The surface covered by the starting nanobody was mostly a face of β-strands, together with neighbouring loops and the C-terminal tail. It belonged to a DUF503 domain-containing protein from a Chloroflexota bacterium, of which the sequence here may be one domain. All structures and binding outcomes below were computed, and none was measured.

Target sequence: MHIAAAQVSLHIHASSSLKDKRRVVHSVVSKLRNKHSVSAAEVGANDSWRSAKIGISIVSGDMRTADQILERALAFVEQAAPEAEVVGVETDAWTFDDV

Starting nanobody: EVQLVESGGGLVQPGGSLRLSCAASGYTENILFMGWYRQAPGKGREFVAAIFLDGNTYYADSVKGRFTISRDNSKNTVYLQMNSLRAEDTAVYYCAARDIVRGKKTYWGQGTQVTVSS

In silico complex, binder last:
């Protein structure tokens, strides 16, 4: 089984509170899970209301399929919230057997 | 750096149950999954189960339906509930976590022995 993963760093321009940040992040994460069939969650202990990190993962028997799904999910995040800008992306790929 | 500490191993009869725990500490902010691996004497390390931050889980075929991976609300501790244990489940069980940002490396615990014997 192949794993493709990303950590996406966001800057949230219009956030004025941790509550505002959580709303934006929750919306993006929910759409990732529901529309793109990926594992997604906010990651890190980032308490800043203007930045967030989202972890995205996909498992597939085929590496090209995993990469395609991840690529579509990343494109979605760039367009998903008018309040947010992607400022960094880290990606990785491995297998459960070669971890 | 991340430290992983396993506990809960022991000796159990065939058909019995054990629950393993793995506590993560240190720089855990960039860890995307945690999982369990095992190594029997004279064999290579094999995948057992994994849980991702959103709660999605994956299992090796050999343990499907018998083992359940889960996580507490803090997300720093994962569990492996092992039911219907068999002699072939005898191994050292290792907790693993992968950080894709800081060196793209896998962290391992010290291991906990599980022995299934009549």
């Amino acid at each position: 089984m192949h794993i493709a993963a990303a950590q996406v760093s966001l800057h949230i321009h219009a956030s004025s509170s941790l509550k505002d940040k959580r709303r934006v992040v929750h919306s993006v994460v929910s759409k990732l899970r529901n529309k793109h069939s990926v594992s997604a969650a906010e990651v890190g202990a980032n308490d800043s209301w203007r930045s967030a990190k989202i972890g995205i993962s996909i498992v597939s028997g085929d590496m090209r399929t995993a990469d395609q799904i991840l690529e579509r999910a990343l494109a979605f995040v760039e367009q998903a919230a008018p309040e947010a800008e992607v400022v960094g992306v880290e990606t990785d790929a491995w297998t459960f057997d070669d971890v | 750096e991340v430290q992983l500490v396993e506990s809960g191993g022991g000796l159990v009869q065939p058909g019995g149950s054990l629950r393993l725990s793995c506590a993560a500490s240190g720089y855990t902010e960039n860890i995307l999954f945690m999982g369990w691996y095992r190594q029997a004497p004279g064999k290579g390390r094999e995948f057992v189960a994994a849980i991702f931050l959103d709660g999605n889980t994956y299992y090796a075929d050999s343990v499907k339906g018998r083992f359940t991976i889960s996580r507490d609300n803090s997300k720093n501790t994962v569990y492996l509930q092992m039911n219907s244990l068999r002699a072939e489940d005898t191994a050292v069980y290792y907790c693993a976590a992968r950080d894709i940002v800081r060196g793209k490396k896998t962290y391992w615990g010290q291991g906990t022995q599980v022995t299934v014997s009549s």

Numbering runs sequentially along each chain and follows no antibody scheme. Every replacement was made in the nanobody, and each mutant was built on and compared with the working design, the best one so far.

## Mutant 1: position 105

With p.Lys105Arg, predicted affinity fell sharply. This CDR3 lysine had no steady contact with the target and arginine kept its charge, yet the mutant could not be placed reliably. The contacts did not explain why.

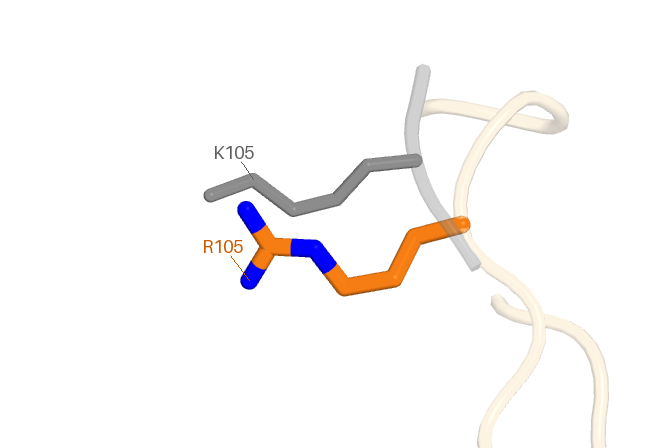
Close-up of p.Lys105Arg, with the old side chain gray and the new one orange; target residues, blue in other close-ups, are too distant to appear. Only one of the repeated predictions is pictured each time, with dashes for its possible hydrogen bonds; the text follows the consensus of the predictions, so the two can differ.

## Mutant 2: position 58

The replacement p.Tyr58Leu was predicted to impair binding severely. In CDR2, Tyr58 had rested against target Val59 and Phe96, whereas the leucine mutant found no convincing position. Leucine is hydrophobic too, but may have lacked the flat face that this patch needed.

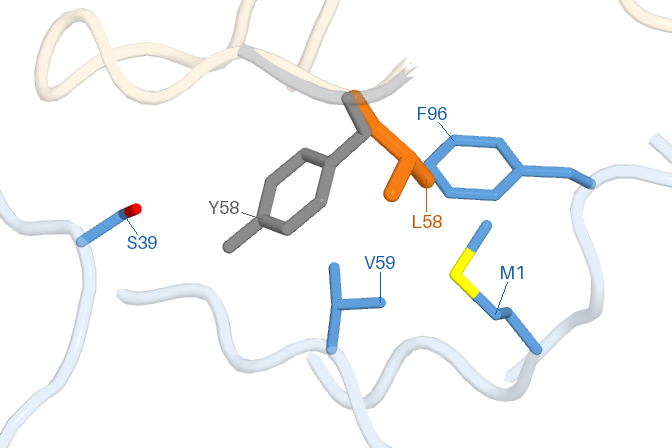
The p.Tyr58Leu replacement, overlaid on the earlier pose, with target Met1, Ser39, Val59 and Phe96.

## Mutant 3: position 54

For p.Asp54Leu, the predicted effect was strongly negative. The CDR2 aspartate had hydrogen-bonded to target Ser39 and the backbone of Ala40. A leucine side chain can make neither bond, which plausibly explained why no dependable complex emerged.

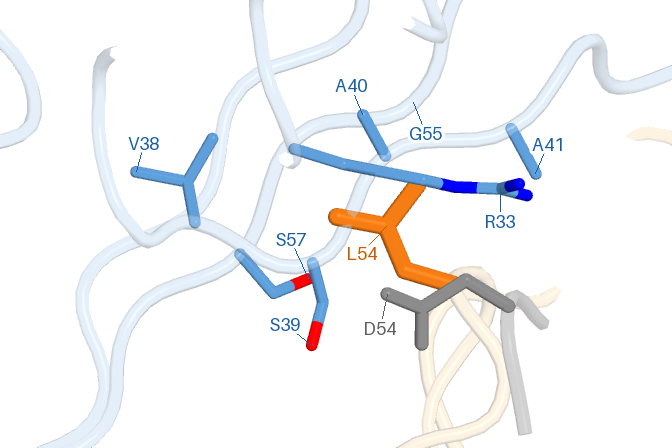
The p.Asp54Leu replacement, overlaid on the earlier pose, near target Arg33, Ser39 and Ala40.

## Mutant 4: positions 58 and 106

Predicted affinity stayed about level with p.Tyr58Phe/p.Thr106Val, and the pair was not kept. Phe58 retained the contacts with target Val59 and Phe96, while Val106 in CDR3 met target Val99 as threonine had. Both preserved side-chain shape, suggesting that neither hydroxyl was essential.

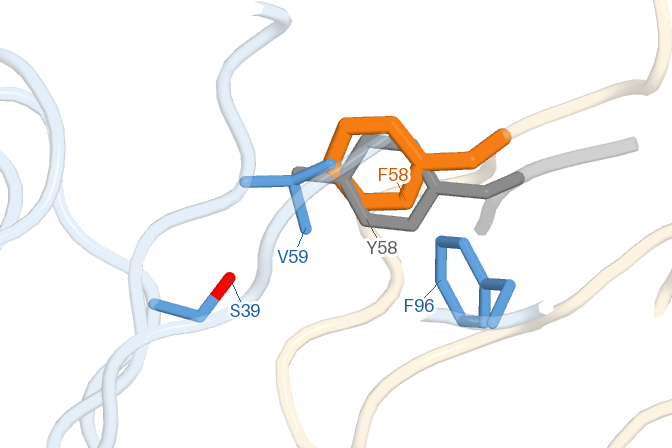
The p.Tyr58Phe replacement beside target Ser39, Val59 and Phe96.

## Mutant 5: positions 58 and 98

The double mutant p.Tyr58Ile/p.Arg98Lys was much less likely to bind, by the model. Besides removing the ring at 58, it altered a CDR3 arginine that had formed a salt bridge with target Asp92 and leaned on Trp94. No trustworthy arrangement resulted, and this mutant alone could not apportion the blame.

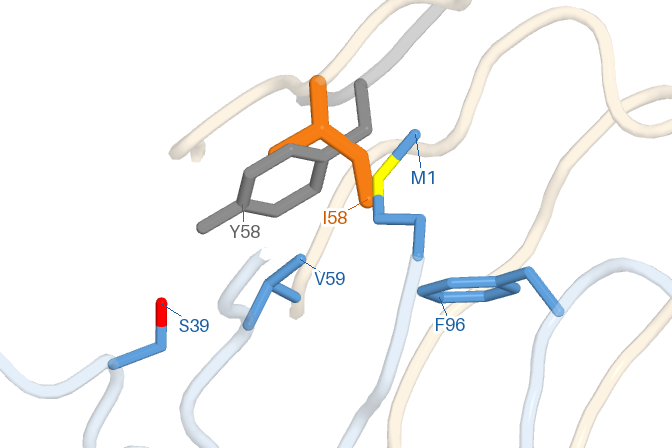
The p.Tyr58Ile replacement with target Met1, Ser39, Val59 and Phe96.

## Mutant 6: position 98

Reversing a charge with p.Arg98Asp made predicted affinity fall steeply. The arginine's contacts with target Asp92 and Trp94 gave way to an uncertain placement of the whole nanobody. A short acidic side chain would probably have repelled Asp92 and covered little of the tryptophan.

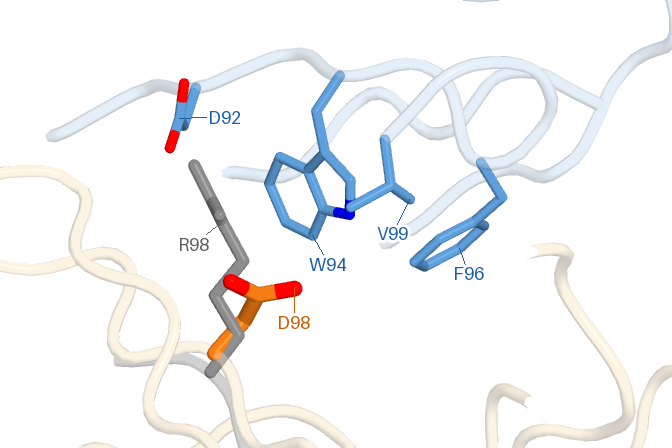
The p.Arg98Asp replacement near target Asp92, Trp94, Phe96 and Val99.

## Mutant 7: position 58

The predicted effect of p.Tyr58Val was negative. As with leucine, the model could not settle on a complex. Valine was probably a poor substitute for a ring spanning target Val59 and Phe96.

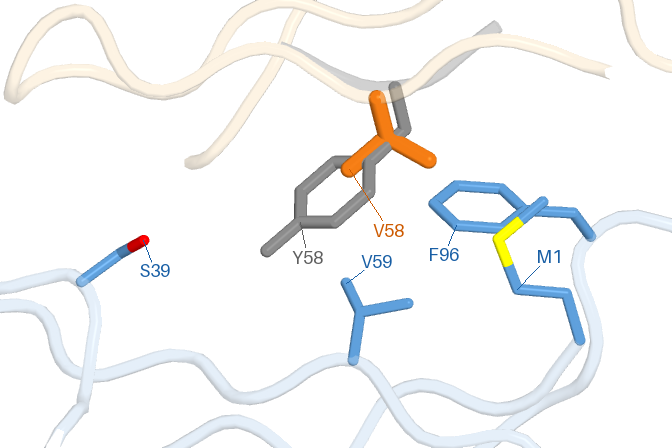
The p.Tyr58Val replacement alongside target Met1, Ser39, Val59 and Phe96.

## Mutant 8: position 98

On its own, p.Arg98Lys was predicted to improve binding, and this mutant became the working design. Lysine stayed against target Trp94 but lost the salt bridge to Asp92. Elsewhere, nanobody Leu32 reached target Trp94 and Phe47 reached Met1, while Asp54 and Ile100 gave up some contacts.

A long, positive side chain thus seemed to suit the site even without the bridge, although the source of the gain was unclear. The result also pointed to Ile58 as the likely problem in mutant 5.

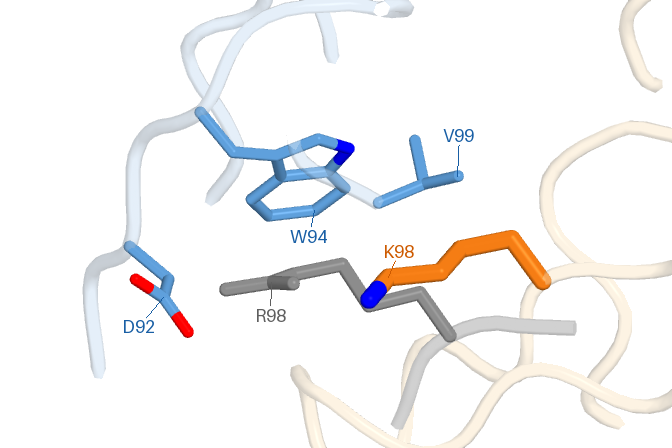
The p.Arg98Lys replacement with target Asp92, Trp94 and Val99.

## Mutant 9: position 56

Predicted affinity rose with p.Asn56Lys, which joined Lys98 in the working design. By this stage the CDR2 asparagine only grazed target Ser39, and lysine brushed Ser37, Val38 and Ser39. Its length may have suited this edge of the site, but such light contacts hardly explained the gain.

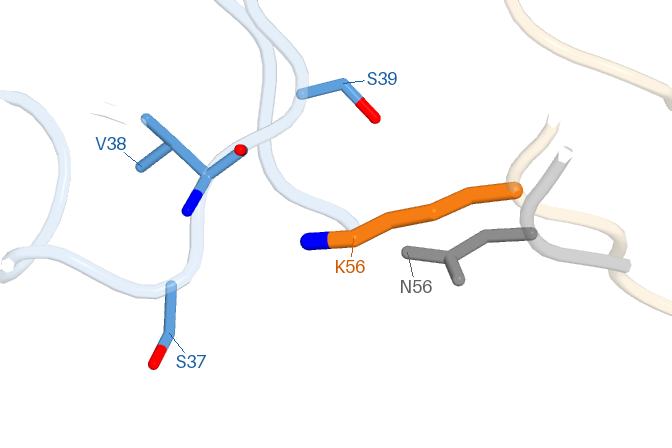
The p.Asn56Lys replacement beside target Ser37, Val38 and Ser39.

## Mutant 10: position 58

The predicted effect of p.Tyr58His was roughly neutral, so tyrosine stayed. Histidine still lay against target Val59 and Phe96, though no longer Met1. Its acceptance, despite its polarity, suggested that a flat ring mattered more here than hydrophobicity alone.

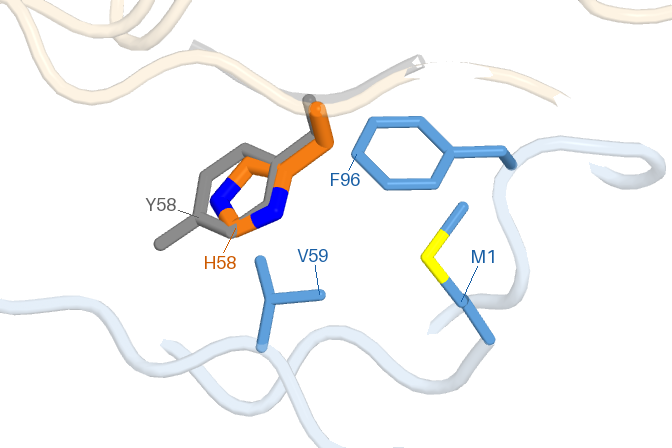
The p.Tyr58His replacement with target Met1, Val59 and Phe96.

## Mutant 11: position 33

With p.Phe33Ser, the nanobody was far less likely to bind, by the model. The CDR1 phenylalanine had nestled against target Ile3 and Phe96, and the serine mutant had no credible binding position. A small polar side chain probably left a gap in this hydrophobic cluster.

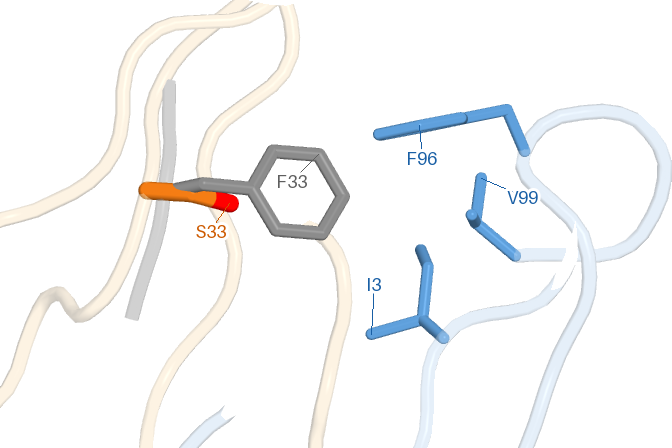
The p.Phe33Ser replacement, overlaid on the earlier pose, with target Ile3, Phe96 and Val99.

## Mutant 12: positions 54 and 103

Together, p.Asp54Ile/p.Gly103Ser had a strongly negative predicted effect. Aspartate had touched target Arg33 and hydrogen-bonded to Ser39; isoleucine instead pressed against Ser39, Ala40 and Ala41, and the nanobody shifted. Position 103 in CDR3 made no lasting target contact before or after. Losing the polar group at 54 was the likelier cause, given mutant 3, but the serine could not be ruled out.

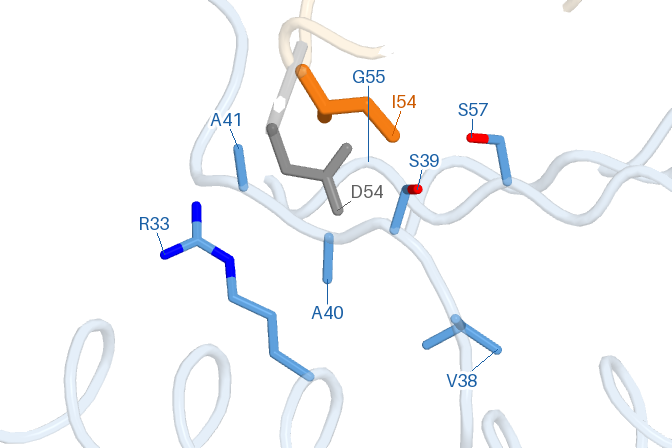
The p.Asp54Ile replacement near target Arg33, Ser39, Ala40 and Ala41.

## Mutant 13: position 106

Predicted affinity fell with p.Thr106Ile. Isoleucine kept the contact with target Val99, but other contacts rearranged: nanobody Phe33 traded target Ile3 for Trp94, and Tyr58 lost Phe96. The extra bulk may have disturbed the fit around the target's tail.

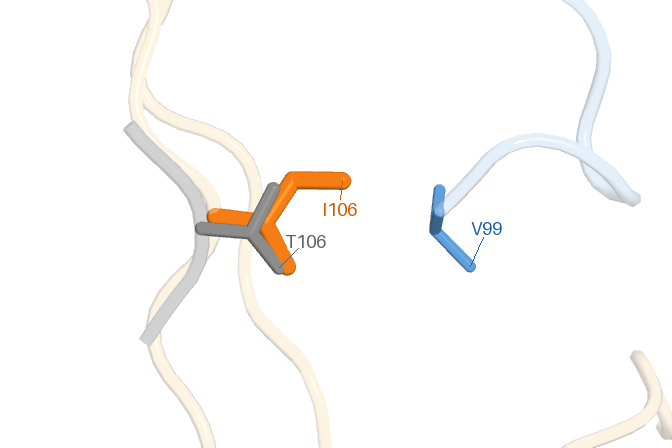
The p.Thr106Ile replacement beside target Val99.

## Mutant 14: positions 30 and 53

The pair p.Asn30Gly/p.Leu53Gln was predicted to improve binding, and both entered the working design. In CDR1, glycine gave up the asparagine's hydrogen bond to the backbone of target Gly44 and only skimmed that residue. In CDR2, glutamine sat against target Ala41, as leucine had.

Meanwhile nanobody Val101 gained contact with target Gly44, and Lys104 moved its salt bridge from target Asp92 to Glu90. Glycine may have made room for CDR3, but neither replacement was tested alone, so the credit belonged to the pair.

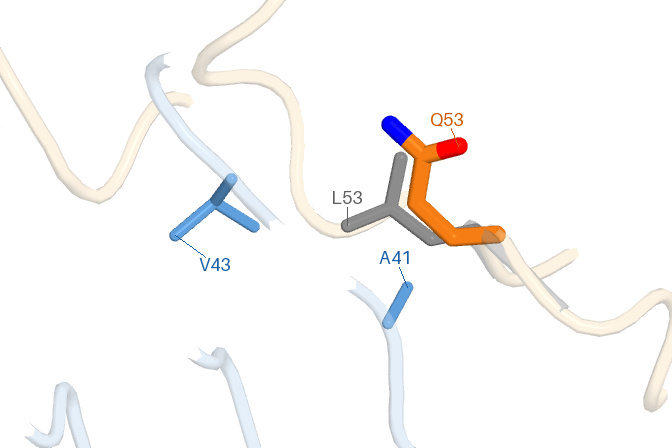
The p.Leu53Gln replacement with target Ala41 and Val43.

## Mutant 15: positions 32 and 53

The mutant carrying p.Leu32Ile/p.Gln53Val was less likely to bind, by the model. In CDR1, Leu32 had touched target Ser57 and Trp94, whereas isoleucine reached only Trp94. Val53 stayed on target Ala41. Both new side chains branch close to the backbone and may have fitted less easily, though their effects could not be separated here.

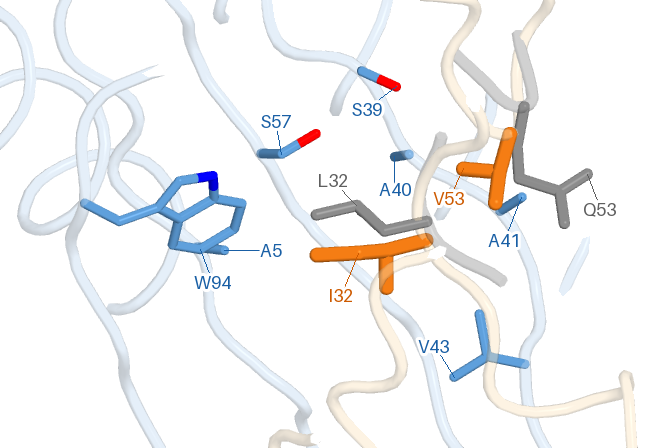
The p.Leu32Ile/p.Gln53Val replacements among target residues including Ala41, Val43, Ser57 and Trp94.

## Mutant 16: position 53

Alone, p.Gln53Val was predicted to impair binding. Valine added target Val43 to the Ala41 contact, but nanobody Leu32 lost target Ser57 and Trp94. Nanobody Glu29 also lost its backbone hydrogen bond to target Gly44, while gaining a salt bridge to Lys53. The added hydrophobic contact apparently did not make up for the changes in CDR1.

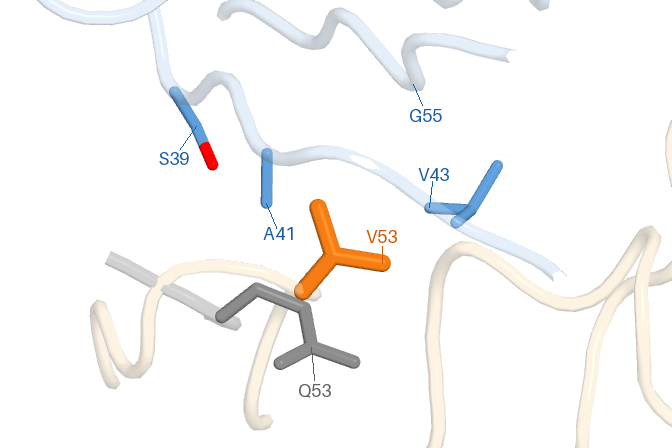
The p.Gln53Val replacement near target Ser39, Ala41, Val43 and Gly55.

## Mutant 17: position 52

Predicted affinity barely moved with p.Phe52Leu, which was not adopted. The CDR2 phenylalanine had covered target Ser39, Ser57, Val59 and Phe96, while leucine touched only Ile3. Nanobody Phe33 picked up target Trp94 and Val99, perhaps compensating. A well-connected residue was therefore not necessarily an indispensable one.

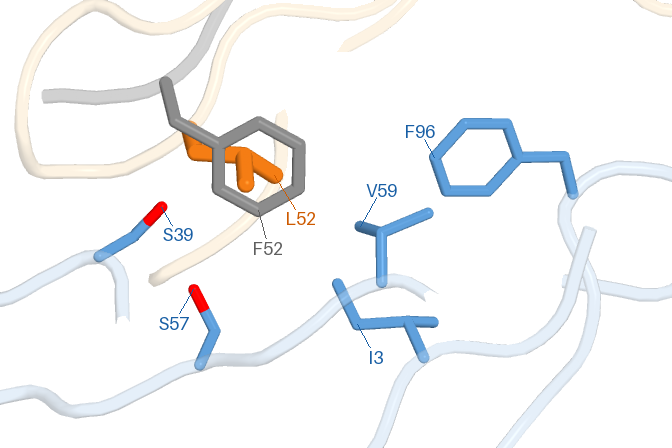
The p.Phe52Leu replacement with target Ile3, Ser39, Ser57, Val59 and Phe96.

## Mutant 18: position 106

For p.Thr106Ser, the predicted effect was negative. Serine lacks threonine's methyl group and scarcely reached target Val99. With larger isoleucine also disfavored and valine tolerated in a double mutant, this position seemed to prefer a side chain of threonine's size.

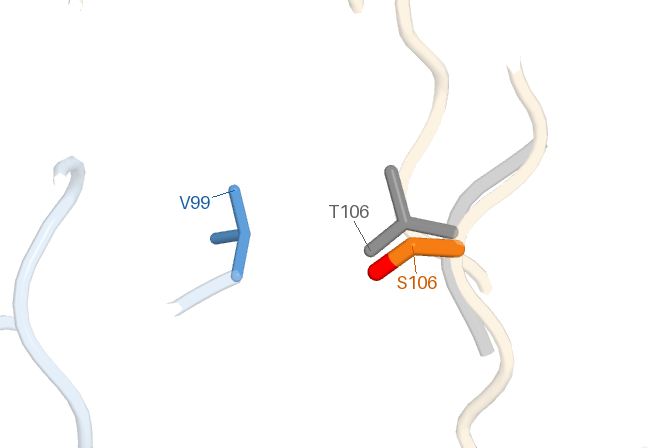
The p.Thr106Ser replacement next to target Val99.

## The resulting design

The best design overall was mutant 14, which carried p.Asn30Gly/p.Leu53Gln/p.Asn56Lys/p.Arg98Lys. It was much more likely to bind than the starting nanobody, by the model, although its predicted interface was only moderately confident.

Final nanobody: EVQLVESGGGLVQPGGSLRLSCAASGYTEGILFMGWYRQAPGKGREFVAAIFQDGKTYYADSVKGRFTISRDNSKNTVYLQMNSLRAEDTAVYYCAAKDIVRGKKTYWGQGTQVTVSS

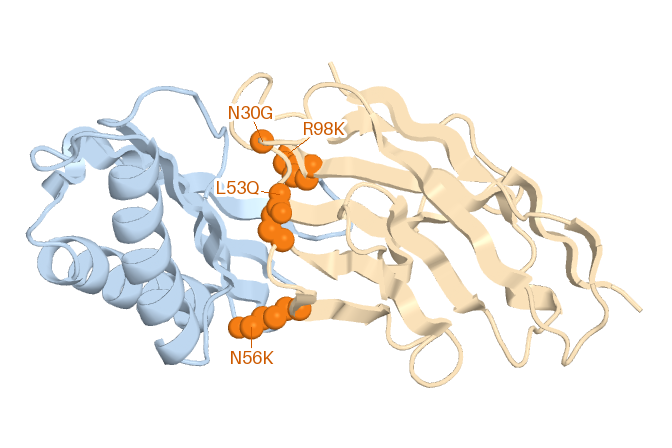
The whole final complex, with the target pale blue, the nanobody pale orange and the side chains that differ from the start as orange spheres.

## What the predictions favored

The modelled interface centred on target Phe96, surrounded by nanobody Phe33, Tyr37, Phe47, Ala50, Phe52 and Tyr58. Here the predictions favored a large hydrophobic side chain at 33 and a flat ring at 58, while 52 tolerated leucine. Framework residues Tyr37, Phe47 and Trp108 held the target's tail but were never varied.

Around this core, the predictions favored aspartate at 54 for hydrogen bonding to target Ser39, lysine at 98 against target Trp94, and a threonine-sized residue at 106 against target Val99. At the edges they preferred lysine at 56, and Gly30 together with Gln53.

The choices to avoid, by the model, were aliphatic residues at 54 or 58, serine at 33, aspartate at 98, valine at 53, and isoleucine or serine at 106. Arginine at 105 was also disfavored, a reminder that even a conservative replacement without a steady target contact could lower predicted affinity.